Side-chain replacements in a minibinder designed against Nonlabens LptC

The target was LptC from Nonlabens, a periplasmic protein of the lipopolysaccharide export ABC transporter, and the sequence used may represent a single domain. The site lay mostly on beta strands, where an exposed backbone edge adjoined a hydrophobic patch bordered by acidic residues.

Target sequence: METSTNSPIGEVTNMVIKHTDSTRLKLSIAGPVAYDYSNDAFPFTEFPNGVEVKVYEYTNNQQQVTTITANKAYLYDITDMIDMQGDVTIITHDGNTFNGDQLYWDQKNKWVFTHEPWETRLVKNSDASNLGNTSATMLDASEDLKKVNARNPNDTFISNQ

Starting 63-residue binder: ERVEIEIQFPYKNKNGKTRPVDLVVEAEAVSPARSIALIFRLLNRDDDDDDEDIAAAFVEAVQ

Computed backbone of the complex, before any changes:
């Protein structure tokens, strides 16, 4: 057995972090375990046992929540990138969904992408298109799934914006 | 843009020492990934810092 040369320098149990703007919740990230790998040459935080991200928006004083879950995540602060892995699910406030094996979330540019198999389902507030395509190999989308591009999909849909 | 960041969790360092963290800090907005990383670095810098010391350092670092 080979000893790792890079171990975490800290550990959090039941992590919750919240960002609030003028009394309005903007974002929360939670997980039962987080590991501090800020000692790595390319620093990151690992959520090895699940992560839940909620993104909050407000329209006419009504809170709108998009929920993103995954079995594991890596948060990279140098690039503002989140790599979510395993049973990745997005449910938007208006009921659109994404399911996939992996998803990168580019927080700087506010979009998500993957090269792993995925499917989406658009319900209310969309073109009456239904995307369920496990053979698709690439996705680029906005965080709210209103702008979606897919490569070689069997069930292509038109942008909902 | 300024945001309020709320953190309440125990932090266990590599020596097994656990420190309860209870922070609310108002600072210039940074990404969630950056917020977490910076707080972790501040927690590992000096075992004797209290939450007020960490909050002040966070605000200064993100300006």
């Amino acid at each position: 057995m080979e000893t790792s040369t890079n171990s975490p320098i800290g550990e959090v149990t039941n992590m919750v972090i919240k960002h609030t703007d003028s009394t309005r919740l903007k974002l929360s990230i939670a997980g039962p375990v987080a590991y501090d790998y800020s000692n790595d040459a390319f620093p990151f935080t690992e959520f090895p046992n699940g992560v839940e991200v909620k993104v909050y928006e407000y329209t006419n004083n009504q809170q709108q929540v998009t929920t993103i879950t995954a079995n594991k995540a890596y948060l990279y602060d140098i690039t503002d990138m989140i790599d979510m892995q395993g049973d990745v699910t997005i449910i938007t406030h208006d009921g659109n969904t994404f399911n996939g094996d992996q998803l990168y979330w580019d927080q700087k540019n506010k979009w998500v992408f993957t090269h792993e198999p995925w499917e989406t389902r658009l319900v209310k507030n969309s073109d009456a298109s239904n995307l369920g395509n496990t053979s698709a190999t690439m996705l680029d989308a906005s965080e709210d799934l209103k702008k979606v591009n897919a490569r070689n999909p069997n069930d292509t849909f038109i942008s909902n914006q | 843009e300024r945001v309020e960041i709320e953190i309440q969790f125990p932090y266990k360092n590599k020596n097994g020492k656990t420190r309860p963290v209870d922070l609310v800090v108002e600072a210039e907005a940074v990404s969630p990934a950056r917020s977490i990383a910076l707080i972790f670095r501040l927690l590992n810098r000096d075992d004797d810092d209290d939450d007020e010391d960490i909050a002040a350092a966070f605000v200064e670092a993100v300006q």

The binder's first strand paired with the target strand running from I9 to T20. Its first helix lay across target V12, M15, I17, L27, I29 and L75, with polar contacts to H19, D36 and D77. All structures and outcomes were computed, with each effect judged from a predicted interface and none measured. Each variant was built on the best design so far and compared with it, and its replacements were carried forward only where stated.

The first variant combined P32M and F40M, both in the binder's helix, and the modelled interaction got weaker. M32 reached target I17, K18 and S28 while giving up Q107, and M40 lost target T45. Binder I36 also left target M15, and binder N44 lost its hydrogen bond to target D36. A flexible methionine may have supported this end of the helix less well than a flat ring, although the replacements were not separated.

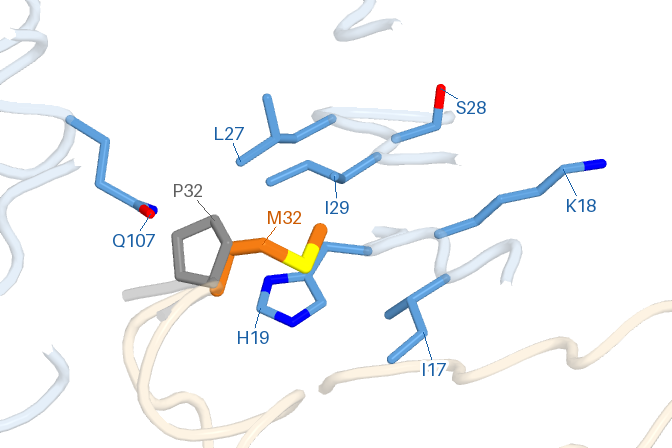
P32M near target I17, H19, L27 and I29, with the old side chain gray, the new one orange and target residues blue. Only one of the repeated predictions is pictured each time, with dashes for its possible hydrogen bonds; a bond that most other predictions lack is treated as absent in the text.

E4R, early in the binder's strand, was predicted to strengthen binding. Arginine kept the glutamate's backbone hydrogen bond and packing with target T20, so the contacts did not explain the gain. A positive charge may have been more welcome than a negative one near target D21. E4R was carried forward.

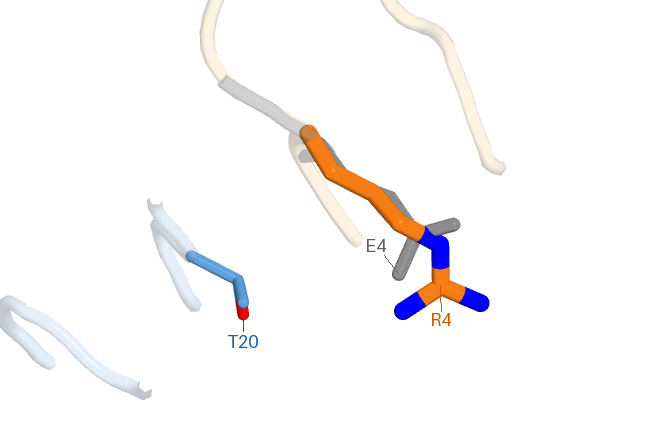
E4R beside target T20.

With E6D in the strand and A29K in a loop, the binder was far less likely to bind, by the model. No reliable placement on the target emerged. E6 had paired with the backbone of target K18, while A29 had made no consistent contact. Aspartate generally suits strands poorly, and lysine needs more room than alanine, so either could have contributed.

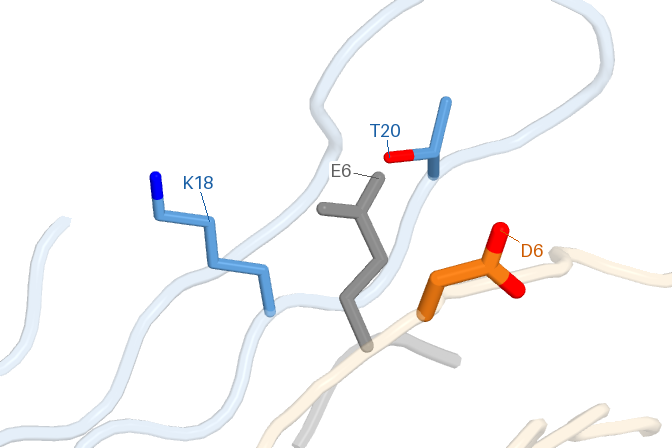
E6D near target K18 and T20, with the variant laid onto the earlier design's pose.

The helix replacement I36M weakened the modelled interaction. Isoleucine had rested against target M15, I17 and T45. Methionine retained M15 and I17 but not T45, and binder F40 gained contact with M15. The branched, more rigid isoleucine probably fitted this hydrophobic patch better.

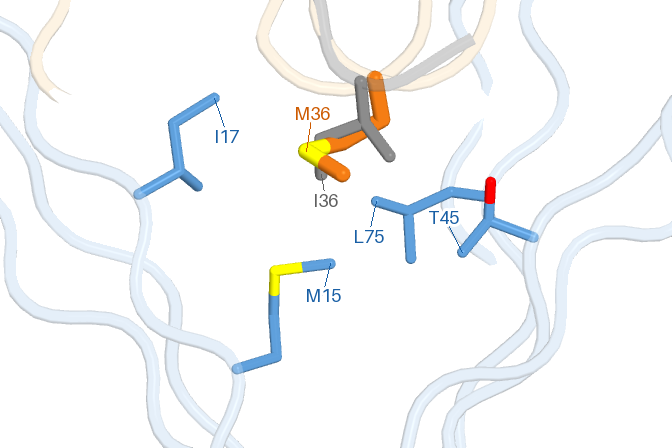
I36M among target M15, I17, T45 and L75.

A variant carrying I5V, E6D and R41D ranked far lower. V5 still touched target I17 and H19, and D6 still paired with target K18, so the contacts gave little explanation. Binder R41 had formed a salt bridge with target D77 in the starting design, though not consistently after E4R. An aspartate there may have been repelled by that acidic region.

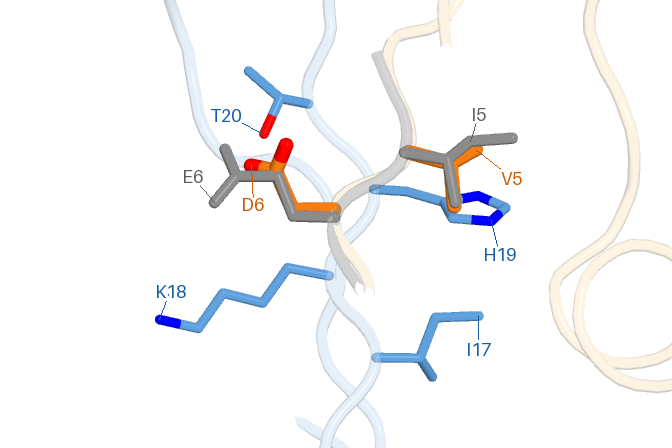
I5V and E6D alongside target I17, K18, H19 and T20.

Together, F9A, I36Q and F40W were predicted to weaken binding greatly, and the model could not place the binder with confidence. The original side chains had jointly covered target V12, M15, I17 and T45. Removing a ring, introducing a polar amide and enlarging another ring probably disrupted this hydrophobic cluster.

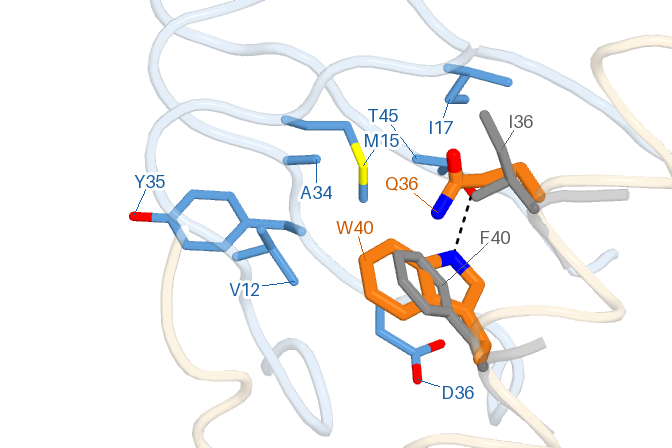
I36Q and F40W near target V12, M15, I17, D36 and T45.

V3I, near the start of the strand, left predicted binding essentially unchanged. Valine had only grazed target T20 and K26, whereas isoleucine reached H19. The extra methyl group apparently added little at this margin of the interface, and valine was retained.

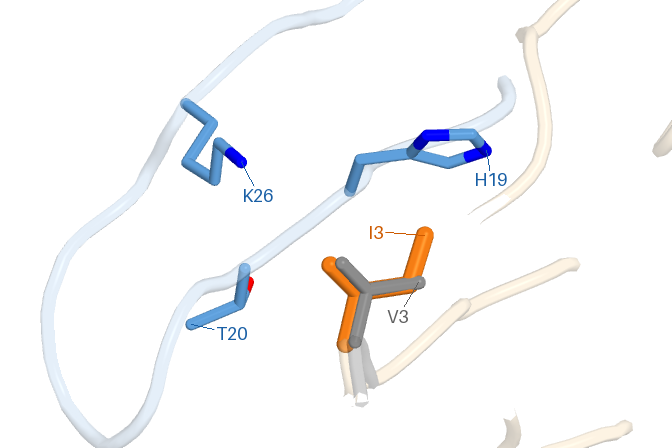
V3I near target H19, T20 and K26.

When V3I was paired with S35T in the helix, the variant ranked about level with the best design so far. I3 again met target H19, although binder I5 lost contact with target I17. Threonine preserved the serine's hydrogen bond to H19, suggesting that either small hydroxyl side chain could serve. Neither replacement was kept.

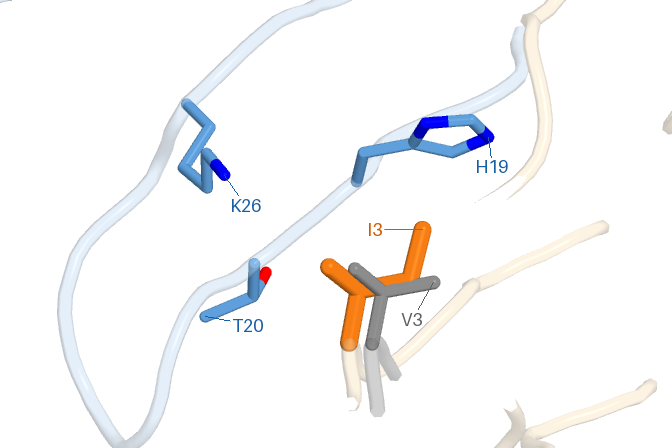
V3I with target H19, T20 and K26.

The modelled interaction became much weaker with P32A and F40M. Proline had touched target H19, L27 and I29, but alanine reached only I29. M40 shifted away from target V12 and T45 toward A34 and Y35, while staying against D36. The loss was larger than with P32M and F40M, which hinted that position 32 needed bulk, although the two variants also differed at position 4.

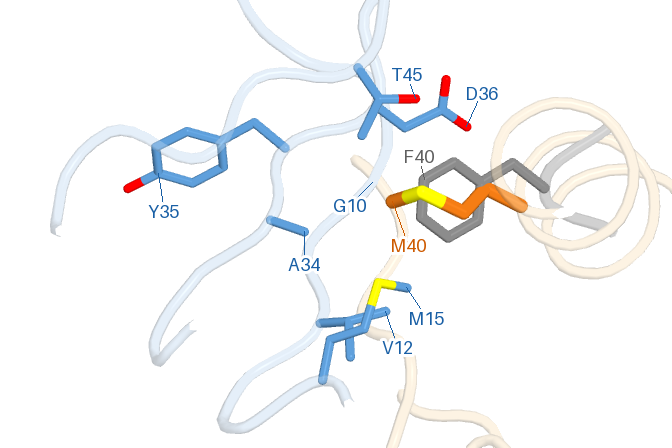
F40M among target V12, A34, Y35, D36 and T45.

Y11F, in the binder's strand, was predicted to weaken binding. The ring stayed against target G10, but removing the hydroxyl eliminated the hydrogen bond to target D36. New contacts elsewhere, including a hydrogen bond from binder N44 to the backbone of target I9, did not compensate. The tyrosine probably mattered as both a packing surface and a donor to the carboxylate.

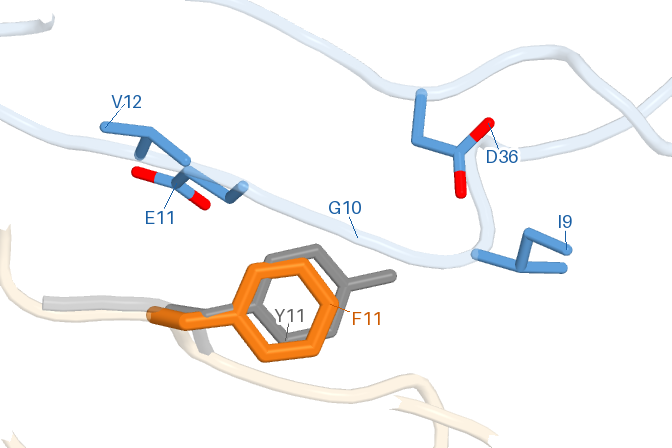
Y11F near target G10, V12 and D36.

S31K and A33Y, around the start of the helix, made the binder much less likely to bind, by the model. Its position on the target became uncertain. S31 had hydrogen bonded to target D80, and A33 had sat against target L75 and D77. Although lysine could in principle complement these acids, one or both larger side chains may have crowded the closely approaching surfaces.

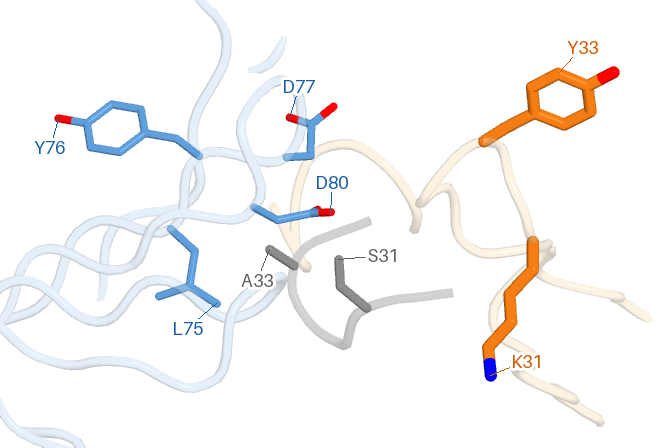
S31K and A33Y near target L75, Y76, D77 and D80, with the variant laid onto the earlier design's pose.

Further along the helix, N44R ranked far lower. Asparagine had hydrogen bonded to target D36. Arginine formed a salt bridge with that residue, hydrogen bonded to target S38 and touched target I9. These apparently favorable contacts did not account for the result, though confining a long, charged side chain may have cost more than they returned.

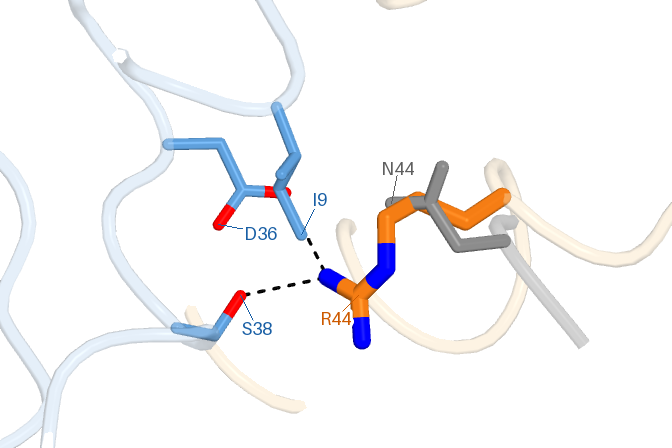
N44R with target I9, D36 and S38.

Predicted binding weakened sharply with A29K, S35T and A37Y, and no dependable complex was obtained. S35 had hydrogen bonded to target H19, and A37 had lain against target D77. Because S35T had been tolerated earlier, the likelier causes were tyrosine crowding D77 or the loop replacement A29K, which had also appeared in an earlier variant that could not be placed.

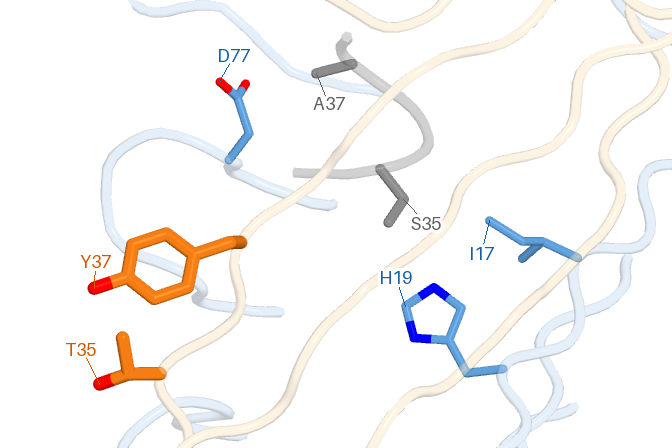
S35T and A37Y near target I17, H19 and D77, with the variant laid onto the earlier design's pose.

K14R, in the loop after the strand, made no appreciable difference to the modelled interaction and was not kept. Both residues lay against target I9 and shared a backbone hydrogen bond with it. Such contacts probably depended little on which basic group ended the side chain.

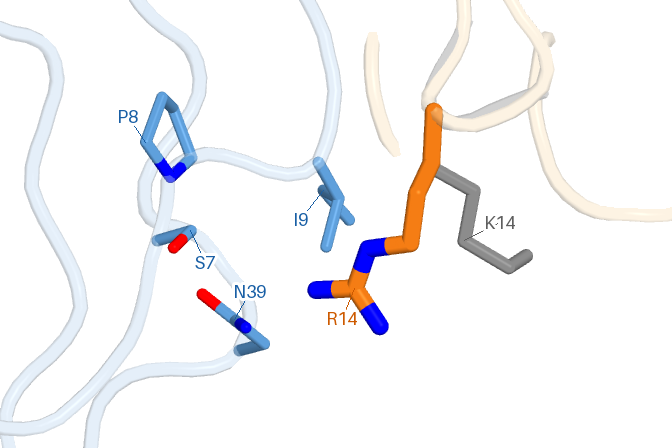
K14R near target S7, P8, I9 and N39.

A variant with E6D, Q8E and Y11F, all in the strand, ranked lower. D6 kept its backbone pairing with target K18, and E8, like the glutamine, only brushed target N14 and V16. F11 again lacked the hydrogen bond to target D36, which may have been enough to explain the decline. The milder loss here suggested that E6D alone had not caused the large losses of the earlier variants containing it.

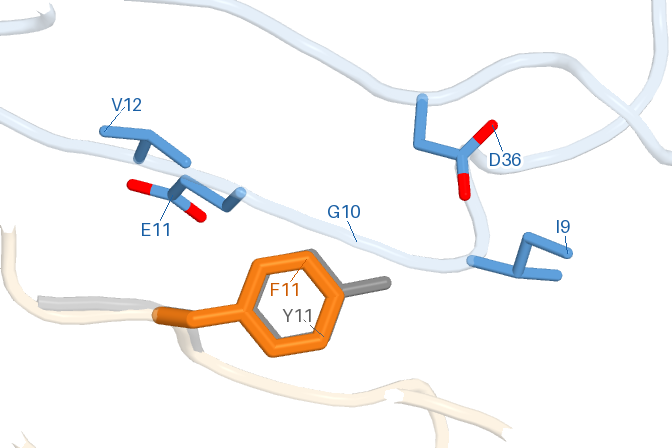
Y11F beside target G10, E11, V12 and D36.

With P10T and K12R in the strand, the modelled interaction got stronger. Proline, which has no backbone NH, had made only glancing contact, whereas threonine formed a backbone hydrogen bond with target T13. R12 kept the backbone pairing with target E11 and added a salt bridge to it. Binder Q8 also paired with target V16 and binder Y11 reached target V12, although binder S35 lost its bond to target H19. More continuous strand pairing and the charge pair were both plausible causes, and both replacements were carried forward.

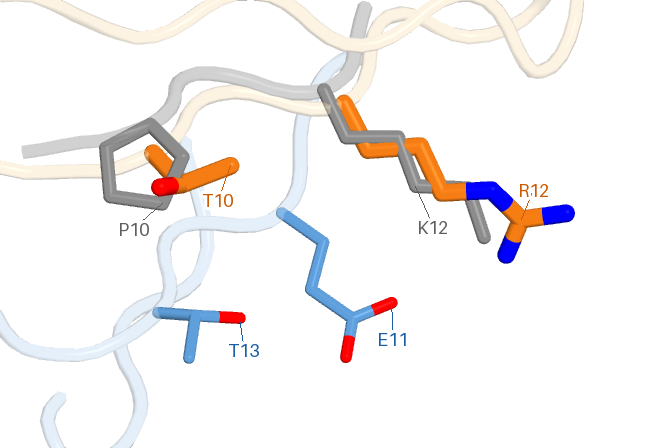
P10T and K12R opposite target E11 and T13.

The combination of K14M, R34M and F40M was less likely to bind, by the model. M14 preserved the contacts with target I9. In the best design so far, binder R34 had formed a salt bridge with target D80 and a hydrogen bond to the backbone of target D77, and methionine kept only the packing against D77. M40 lost target M15. Either the missing charge or the missing ring could have been responsible.

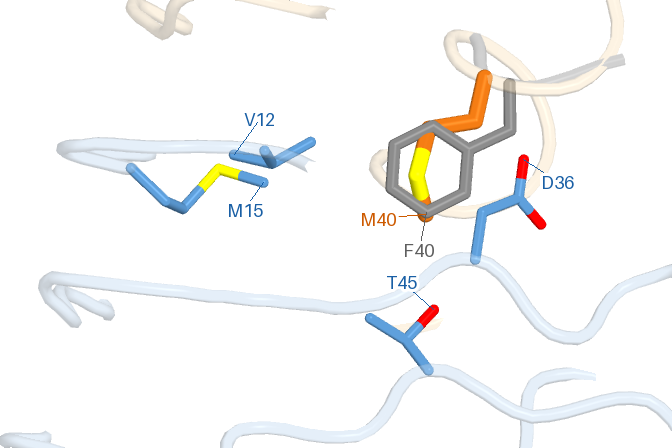
F40M near target V12, M15, D36 and T45.

I7V, P32I and A33V together were predicted to strengthen binding. In the strand, V7 kept its contact with target I17. At the start of the helix, I32 added target I17 and S28 to the proline's contacts with H19, L27 and I29, while V33 extended from target L75 and D77 to Y76 and I82. Binder S35 regained its bond to target H19, although binder S31 and F40 lost some packing. Compact, branched side chains probably filled the space under the helix more completely, but no replacement was isolated. All were kept.

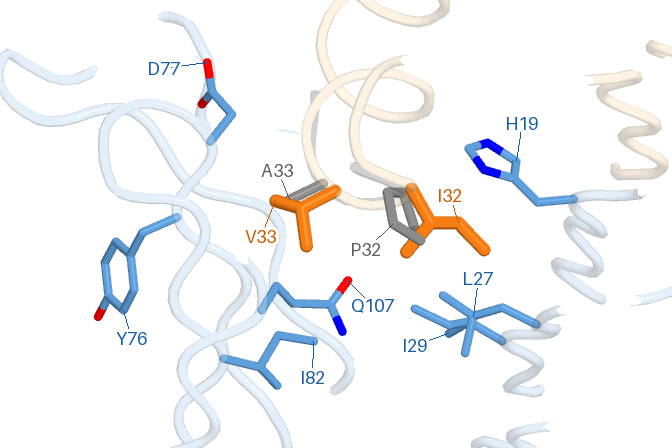
P32I and A33V among target H19, L27, I29, Y76, D77 and I82.

This variant was the best design overall, carrying E4R, I7V, P10T, K12R, P32I and A33V. It ranked far higher than the starting design, and its interface was predicted with confidence.

Final binder sequence: ERVRIEVQFTYRNKNGKTRPVDLVVEAEAVSIVRSIALIFRLLNRDDDDDDEDIAAAFVEAVQ

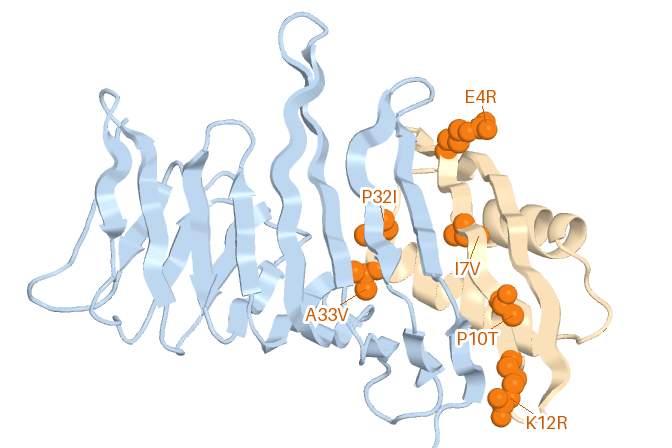
The whole final complex, with the target pale blue, the binder pale orange and side chains that differ from the start shown as orange spheres.

The predictions favored a binder strand paired continuously with the target from I9 to T20, with arginine at binder position 4 and, as a pair, threonine at 10 and arginine at 12 opposite target E11. They also favored hydrophobic cover over target V12, M15 and I17, supplied by binder I5, V7, F9, I36 and F40. Medium-sized branched residues at binder positions 32 and 33 suited the surfaces around target I29 and L75. Target D36 was best served by binder Y11 and N44, while target H19 accepted serine or threonine from binder position 35.

The clearest replacements to avoid were I36M, Y11F and N44R, each unfavorable on its own in the model. Lower ranks also accompanied replacing binder F40, shrinking position 32, placing lysine at 29 or 31, tyrosine at 33 or 37, or aspartate at 6 or 41, and removing the charge at 34, but these were tested only in combinations. Conservative replacements at binder positions 3 and 14 made little predicted difference.